# A nanobody against a Flavobacterium single-stranded DNA-binding protein

How does a binder grip a surface that mixes charges, flat rings and exposed backbone? Charged side chains need partners, rings favor nonpolar cover, and strand edges offer hydrogen bonds only to a well-aligned chain. Here that surface belongs to a single-stranded DNA-binding protein from Flavobacterium, and the binder is a nanobody.

Target: MEIIGRLTADSTVKTIGENRQVLNFSIAMNDSYKPKDGEKKEVTTYVDCSFWRDAKRAQWLKKGAMVQLTGRIGLNAYIDREGNAVARLTFHVNEINILVFAKKEGQPIAVREGMNFVPDVSELPTEDLPF

Starting nanobody: DVQLQESGGGSVQAGGSLTLSCTASGLVYYDPVMGWYRQAPGKERELIATIIPGDDTDYKDSVQGRFIITRDNTGDNTKSTVTLQMNRLKPEDTAVYYCNTEPVFTDHQTWGQGTRVTVSS

Here is the predicted structure of the unmutated complex.
């Protein structure tokens, strides 16, 4: 299964147990539709993603980056202490493809064809760029 | 809240085997990080085995090769069961054994009440 979305915040790395690391991030998946006689409407779906294979990828996974993810969708659902139903979509990530790197003040670097700005390279990770 | 219940503890002679089970309830569908901890009298609780989404496992060196963690997730099951097979038990394995969910996206761990294992020499 593949999904595409934009990071809602910078990714984080969490240590599970003693030595296992997981790379955590959430994406927003935007969609739109137009009712027959209405204006265009927007729907946003949020998915909590976990990537267990390489926490070094965190340096490129910043707020606003657009990513294509391959993996498995899931659901975390429970009743909280106040009696409210809570549900979150989850995605166990197998592969990450960064389609658009995060923007920064001053029009961040374009790494895809068609972007029209000069990047501030001081904000880019210098190790192991994915392209 | 997710609730955890351990079972399968008891007394066994050194060299014997026991199987611990941990049932998580209050789930709709869930593939969490699950772990087994143990606490011997007067010692700190220690992590001994972890199973993550996709069923990869990690073990503390003291139990590597003797203990096996496995998980059974069955579709739309509102329960999930994690098992710890303990083989070639030693007196130093005597402890209260706890299962836990290790959170990925939250700060709150959930713990069971524990099950006692006693290994006599």
């Amino acid at each position: 299964m593949e999904i595409i979305g934009r990071l809602t915040a910078d990714s984080t790395v969490k240590t599970i147990g003693e030595n296992r690391q997981v790379l955590n991030f959430s994406i927003a998946m935007n969609d739109s539709y137009k009712p027959k006689d209405g204006e265009k409407k927007e729907v946003t779906t949020y998915v909590d993603c976990s990537f267990w294979r390489d926490a070094k990828r965190a340096q490129w996974l910043k707020k606003g980056a657009m990513v294509q993810l391959t993996g498995r969708i899931g659901l975390n659902a429970y009743i909280d202490r106040e009696g409210n139903a809570v549900a979150r979509l989850t995605f166990h990530v197998n592969e990450i493809n960064i389609l658009v790197f995060a923007k920064k003040e001053g029009q961040p670097i374009a790494v895809r064809e068609g972007m029209n700005f000069v990047p501030d390279v001081s904000e880019l990770p210098t190790e192991d760029l994915p392209f | 809240d997710v609730q955890l219940q351990e079972s399968g503890g008891g007394s066994v002679q050194a060299g014997g085997s026991l199987t611990l089970s941990c049932t998580a309830s209050g789930l709709v569908y869930y593939d969490p990080v699950m772990g087994w901890y143990r606490q011997a009298p007067g010692k700190e609780r220690e992590l001994i085995a972890t199973i993550i989404p996709g069923d990869d496992t990690d073990y503390k060196d003291s139990v590597q090769g003797r203990f096996i963690i496995t998980r059974d997730n069955t579709g739309d099951n509102t329960k999930s069961t994690v098992t710890l097979q303990m083989n070639r038990l030693k007196p130093e394995d005597t402890a209260v054994y706890y299962c836990n969910t290790e959170p990925v996206f939250t700060d709150h761990q959930t713990w069971g009440q524990g099950t006692r294992v006693t290994v006599s020499s």

Every structure and binding outcome here is a computer prediction, not a measurement. Each step makes one or two swaps in the parent, the best nanobody so far. Residues are numbered sequentially along each chain, without an antibody scheme.

## CDR2 and the other binding loops

Step 1. The binder's Gly54, in CDR2, only grazes target Arg72 and His92. Would Gly54→Leu be an upgrade for binding?

Prediction: Yes, an upgrade, and this becomes the parent. Leucine packs against both residues, plausibly covering surface that glycine leaves open in this parent. Binder Tyr29 also meets target Asn76, while binder Asp31 loses its salt bridge to Arg72.

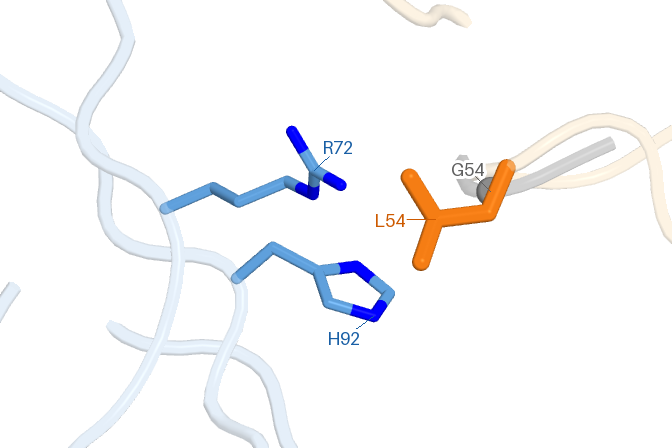
Gly54→Leu beside target Arg72 and His92, with the old side chain gray, the new one orange and target residues blue. Each close-up shows one of several predicted models, with close polar atoms joined by dashes; the discussion ignores those that don't recur across predictions.

Step 2. Leu27 in CDR1 brushes target Asn76, Ala77 and Tyr78, while Ile52 in CDR2 rests on target Arg20 and Trp52. Would Leu27→Tyr/Ile52→Gln count as affinity maturation?

Prediction: No, affinity erodes sharply. No reliable binding arrangement emerges. Polar glutamine may cover the tryptophan poorly, but either swap could be responsible.

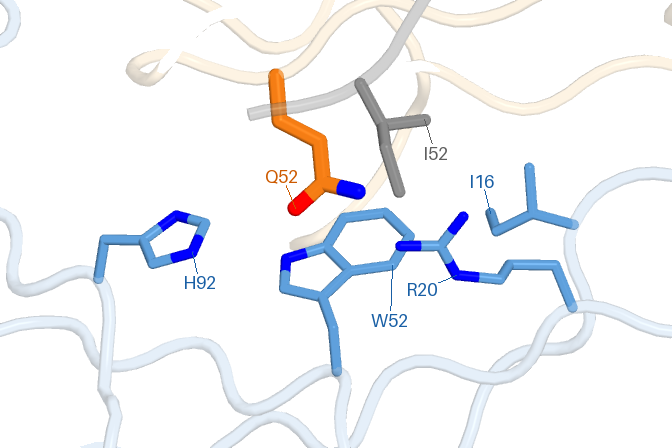
Ile52→Gln with target Ile16, Arg20, Trp52 and His92.

Step 3. Phe105 in CDR3 lies across target Asn24, Asp48, Cys49 and Ser50. Is it true that Phe105→Leu would impair recognition?

Prediction: True, recognition is impaired. Leucine keeps only Asp48, and contacts with target Ile16, Gly17 and Ala77 lapse elsewhere. A broad, flat ring seems to fit this patch better.

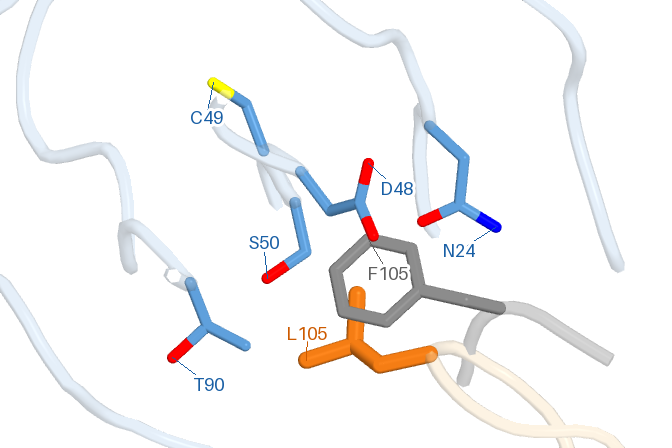
Phe105→Leu with target Asn24, Asp48, Cys49, Ser50 and Thr90.

Step 4. Asp58 in CDR2 forms a salt bridge with target Arg20. With Asp58→Leu, is binding tightened or loosened?

Prediction: Much loosened, by the look of it. Leucine touches the arginine but cannot balance its charge, the likely cost. Binder Val28 also loses its backbone bond to target Ala77.

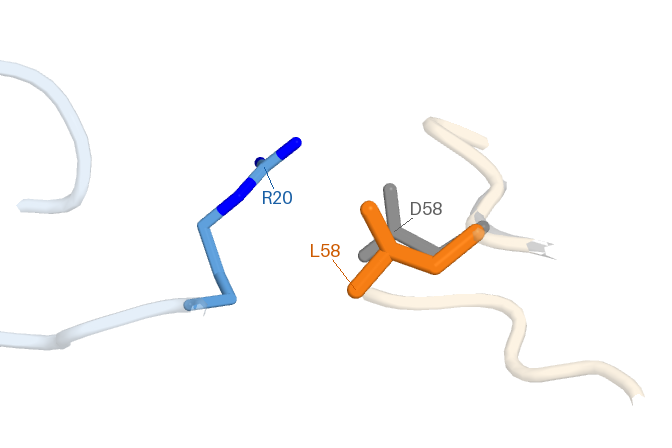
Asp58→Leu beside target Arg20.

Step 5. Pro53 in CDR2 sits against target Trp52 and His92. Suppose it is swapped, Pro53→Gly: is that an upgrade?

Prediction: No, a downgrade. Glycine merely skims target Arg72, and neighboring Leu54 slips off His92. Proline probably supplies both a packing surface and stiffness to the loop.

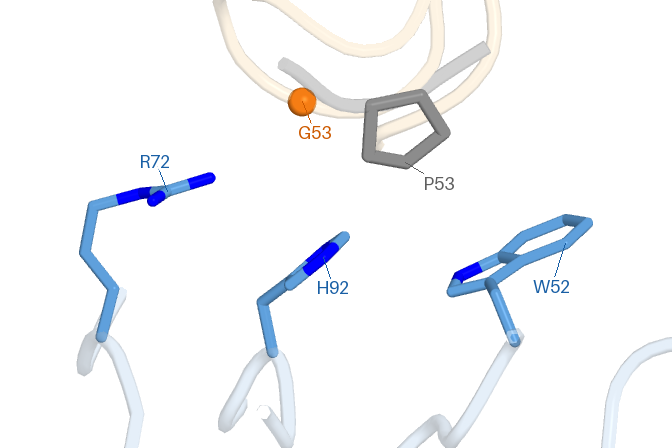
Pro53→Gly with target Trp52, Arg72 and His92.

Step 6. Asp56 in CDR2 pairs with target Arg20. Glu102 in CDR3 leans on target Ile16 and hydrogen-bonds to the Gly17 backbone. Would Asp56→Ser/Glu102→Pro mature affinity?

Prediction: No, it erodes affinity badly. The model finds no dependable complex. Losing two acidic groups or constraining CDR3 could explain this, and the effects cannot be separated.

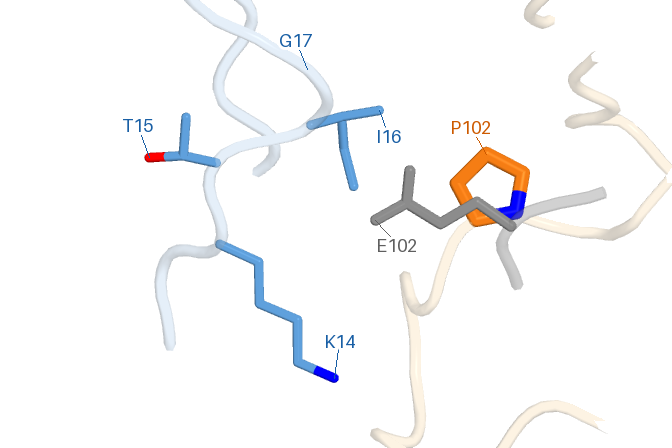
Glu102→Pro with target Lys14, Thr15, Ile16 and Gly17.

## CDR1 and CDR3 along the target's strands

Step 7. In CDR1, Tyr29 packs against target Asn76, and Asp31 has no lasting contact. The claim is that Tyr29→Ser/Asp31→Asn would impair recognition. True?

Prediction: Not true; recognition improves, and both swaps enter the parent. Ser29 hydrogen-bonds to Asn76, Asn31 remains unengaged, and binder Leu27 settles on target Tyr78. A small hydroxyl may suit the target's amide, though neither swap is tested alone.

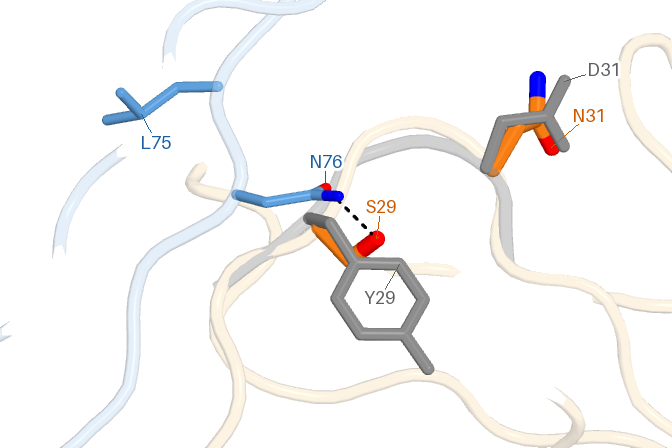
Tyr29→Ser/Asp31→Asn with target Leu75 and Asn76.

Step 8. In CDR3, Glu102 holds target Ile16 and Gly17, and Thr106 makes a backbone hydrogen bond to target Lys14. Does Glu102→Ser/Thr106→Ile tighten or loosen binding?

Prediction: It appears to loosen it. Ser102 makes no stable contact, and Ile106 trades the Lys14 bond for packing on target Tyr78. Together they seem to release CDR3 from the Lys14 to Gly17 stretch.

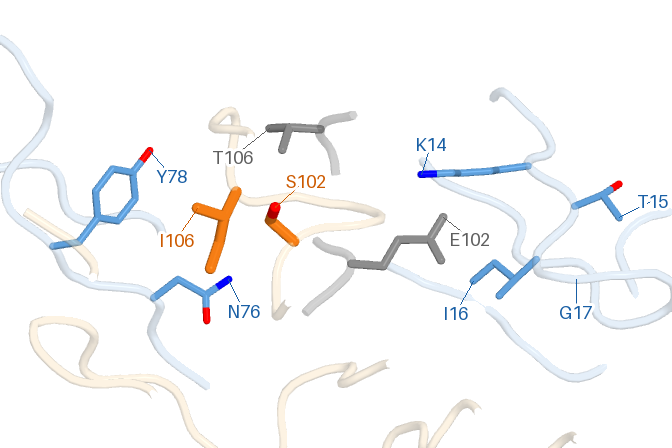
Glu102→Ser/Thr106→Ile with target Lys14, Ile16, Gly17 and Tyr78.

Step 9. The binder's Ser29 hydrogen-bonds to target Asn76. Would Ser29→Leu be an upgrade?

Prediction: No, a steep downgrade. Leucine packs on Asn76 but has no polar group, suggesting that serine's bond or small size matters. Binder Tyr30 gains a backbone bond to Asn76, while Glu102 loses its bond to target Gly17.

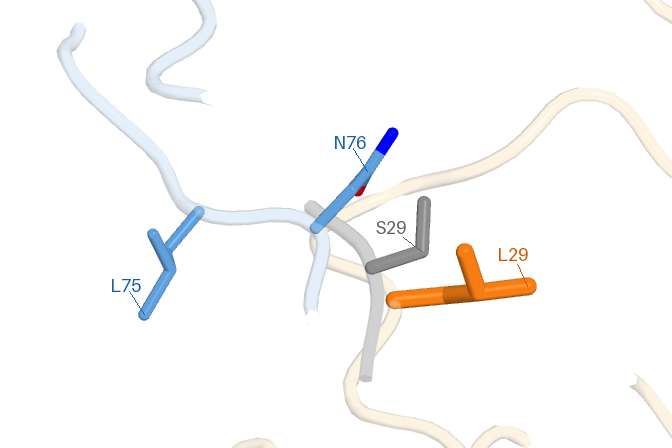
Ser29→Leu with target Leu75 and Asn76.

Step 10. Ser29 bonds to target Asn76, while Val104 in CDR3 touches target Val22 and Trp52 and makes a backbone bond to Asn24. Is Ser29→Glu/Val104→Pro an affinity-maturing change?

Prediction: No, affinity falls a long way. Proline keeps valine's contacts, but glutamate hardly reaches the target, and CDR1 loses backbone bonds to target Leu75 and Ala77. That hints at trouble in CDR1 without clearing proline.

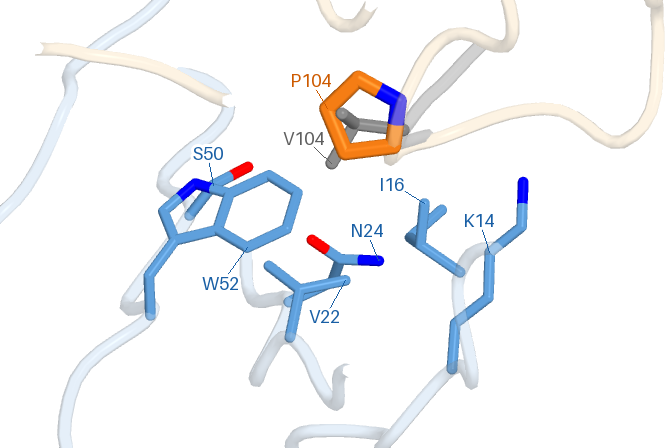
Val104→Pro with target Val22, Asn24 and Trp52.

## Around the target's Trp52

Step 11. The binder's Ile52 rests on target Arg20 and Trp52. Ile52→Leu would impair recognition: true?

Prediction: Not true; recognition stays steady, and the parent stands. Leucine makes the same contacts, so nonpolar bulk seems to matter more than branching.

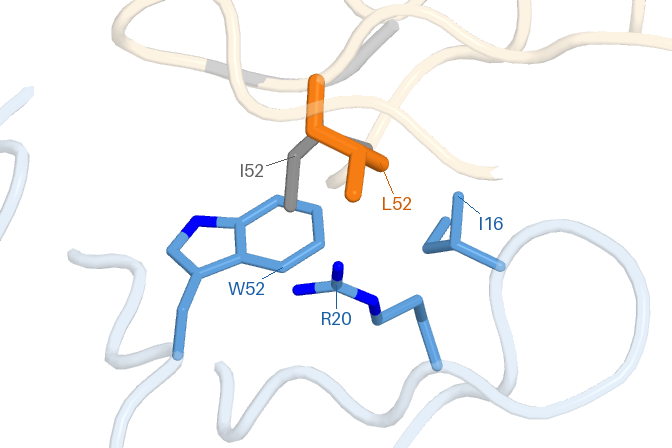
Ile52→Leu with target Ile16, Arg20 and Trp52.

Step 12. Val33 in CDR1 contacts target Ile16 and Trp52, and Phe105 spans target Asn24, Asp48 to Ser50, and Thr90. With Val33→Ser/Phe105→Val, is binding tighter or looser?

Prediction: Far looser. Ser33 only grazes Trp52, and Val105 leaves its patch to brush target Asn76. Binder Asp61 also nears the like-charged target Glu18. Shrinking two nonpolar side chains probably lets the nanobody shift.

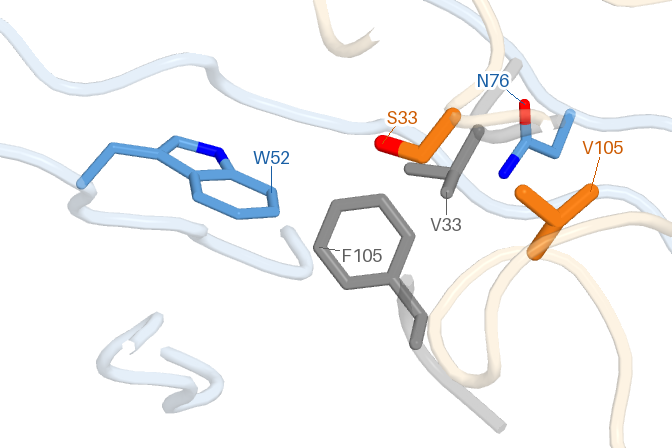
Val33→Ser/Phe105→Val with target Trp52 and Asn76, the old binder laid onto the new pose.

## CDR3 and the Arg72 side of the site

Step 13. Pro103 in CDR3 makes a backbone hydrogen bond to target Lys14. Suppose Pro103→Ala is swapped in. Is that an upgrade?

Prediction: Yes, a large upgrade, giving a new parent. Alanine keeps the bond and packs on Phe131, the target's last residue. Binder Leu27 moves from target Tyr78 to Phe131, and binder Val2 meets target Pro130. Removing the proline ring may give the target's tail room to settle, apparently outweighing a lost salt bridge between binder Lys60 and target Glu18.

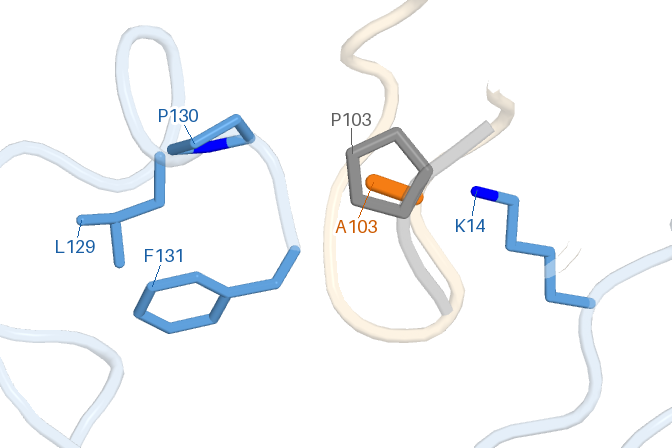
Pro103→Ala with target Lys14, Leu129, Pro130 and Phe131.

Step 14. Tyr30 in CDR1 packs on target Arg72 and Gly74 and pairs backbones with Leu75. Thr57 in CDR2 skims target Arg20. Would Tyr30→Leu/Thr57→Tyr mature affinity?

Prediction: No, affinity stays flat, so neither swap is kept. Leu30 scarcely touches Leu75, and Tyr57 still only skims Arg20. The contacts do not explain why the losses cost so little.

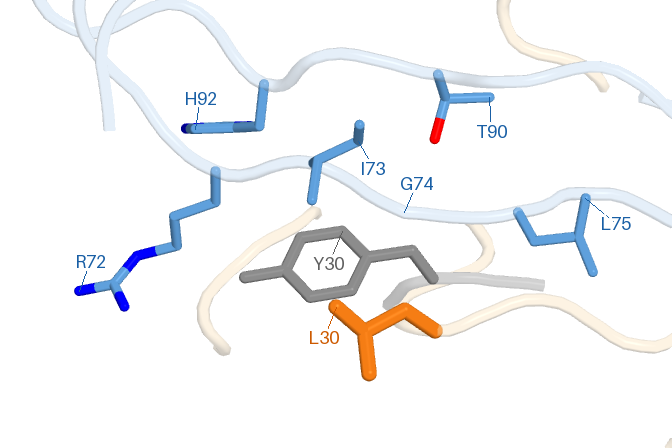
Tyr30→Leu with target Arg72, Gly74 and Leu75.

Step 15. The binder's Leu54 covers target Arg72 and His92. Is it true that the reversal Leu54→Gly would impair recognition?

Prediction: Not true; recognition holds about level, and the parent stays. Glycine just brushes His92, but binder Tyr30 now hydrogen-bonds to Arg72, and salt bridges form to target Glu18 and Arg81 as Asp56 loses its bridge to Arg20. Leucine's earlier benefit seems to depend on the rest of the interface.

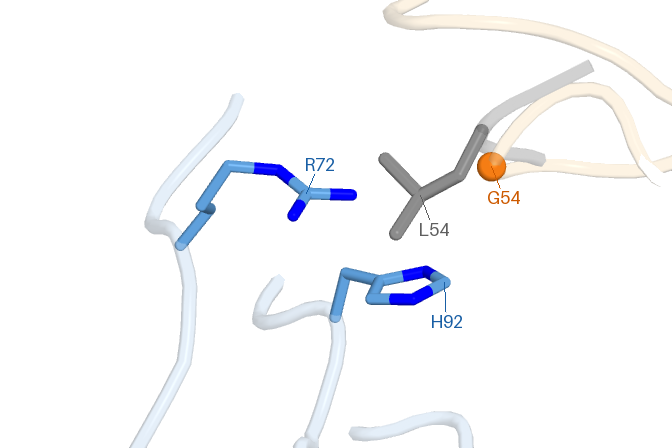
Leu54→Gly with target Arg72 and His92.

Step 16. Leu54 lies on target Arg72 and His92. Phe105 covers its usual patch and now also packs and pairs backbones with target Phe131. Does Leu54→Ile/Phe105→Tyr tighten or loosen binding?

Prediction: It loosens it greatly. Ile54 touches target Trp52 and His92, and Tyr105 hydrogen-bonds to target Ser50 and the Asp48 backbone. However, binder positions 2, 27 and 105 all lose the target's tail. That loss may outweigh the new bonds, though neither swap can be blamed alone.

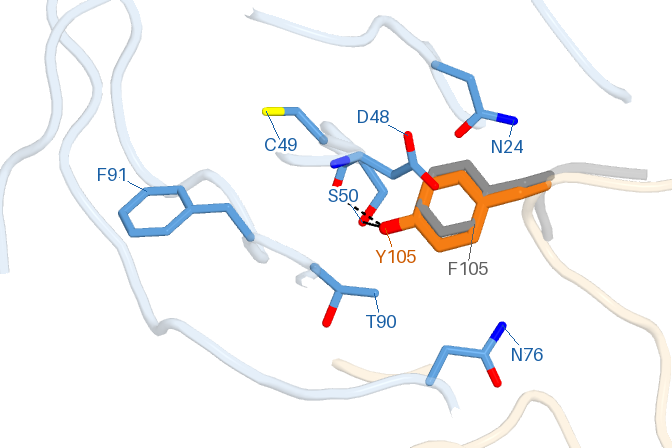
Phe105→Tyr with target Asn24, Asp48, Cys49, Ser50 and Thr90.

## The whole interface

The best design comes from step 13 and carries Tyr29→Ser/Asp31→Asn/Gly54→Leu/Pro103→Ala. It is predicted to bind far better than the start, with a confidently modelled interface.

Final nanobody: DVQLQESGGGSVQAGGSLTLSCTASGLVSYNPVMGWYRQAPGKERELIATIIPLDDTDYKDSVQGRFIITRDNTGDNTKSTVTLQMNRLKPEDTAVYYCNTEAVFTDHQTWGQGTRVTVSS

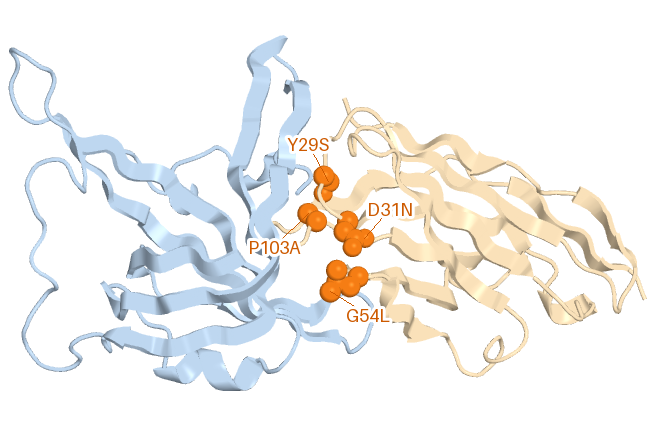
The final complex, with the target pale blue, the binder pale orange and side chains that differ from the start as orange spheres.

What does this target want from a binder? The predictions favor a CDR3 that bonds to target Lys14, Gly17 and Asn24 while accommodating the tail, with small alanine at 103 and phenylalanine at 105. They favor nonpolar cover for target Trp52 from binder Val33, Pro53, Val104 and either isoleucine or leucine at 52. Target Arg20 is well served by acidic Asp58, and target Asn76 by small, polar Ser29, with the neighboring CDR1 backbone paired to target Leu75 and Ala77.

Binder positions 30, 54 and 57 look more forgiving. The predictions argue against leucine at 29, 58 or 105, glycine at 53 and proline at 103, and against gaining local hydrogen bonds at the expense of the target's tail.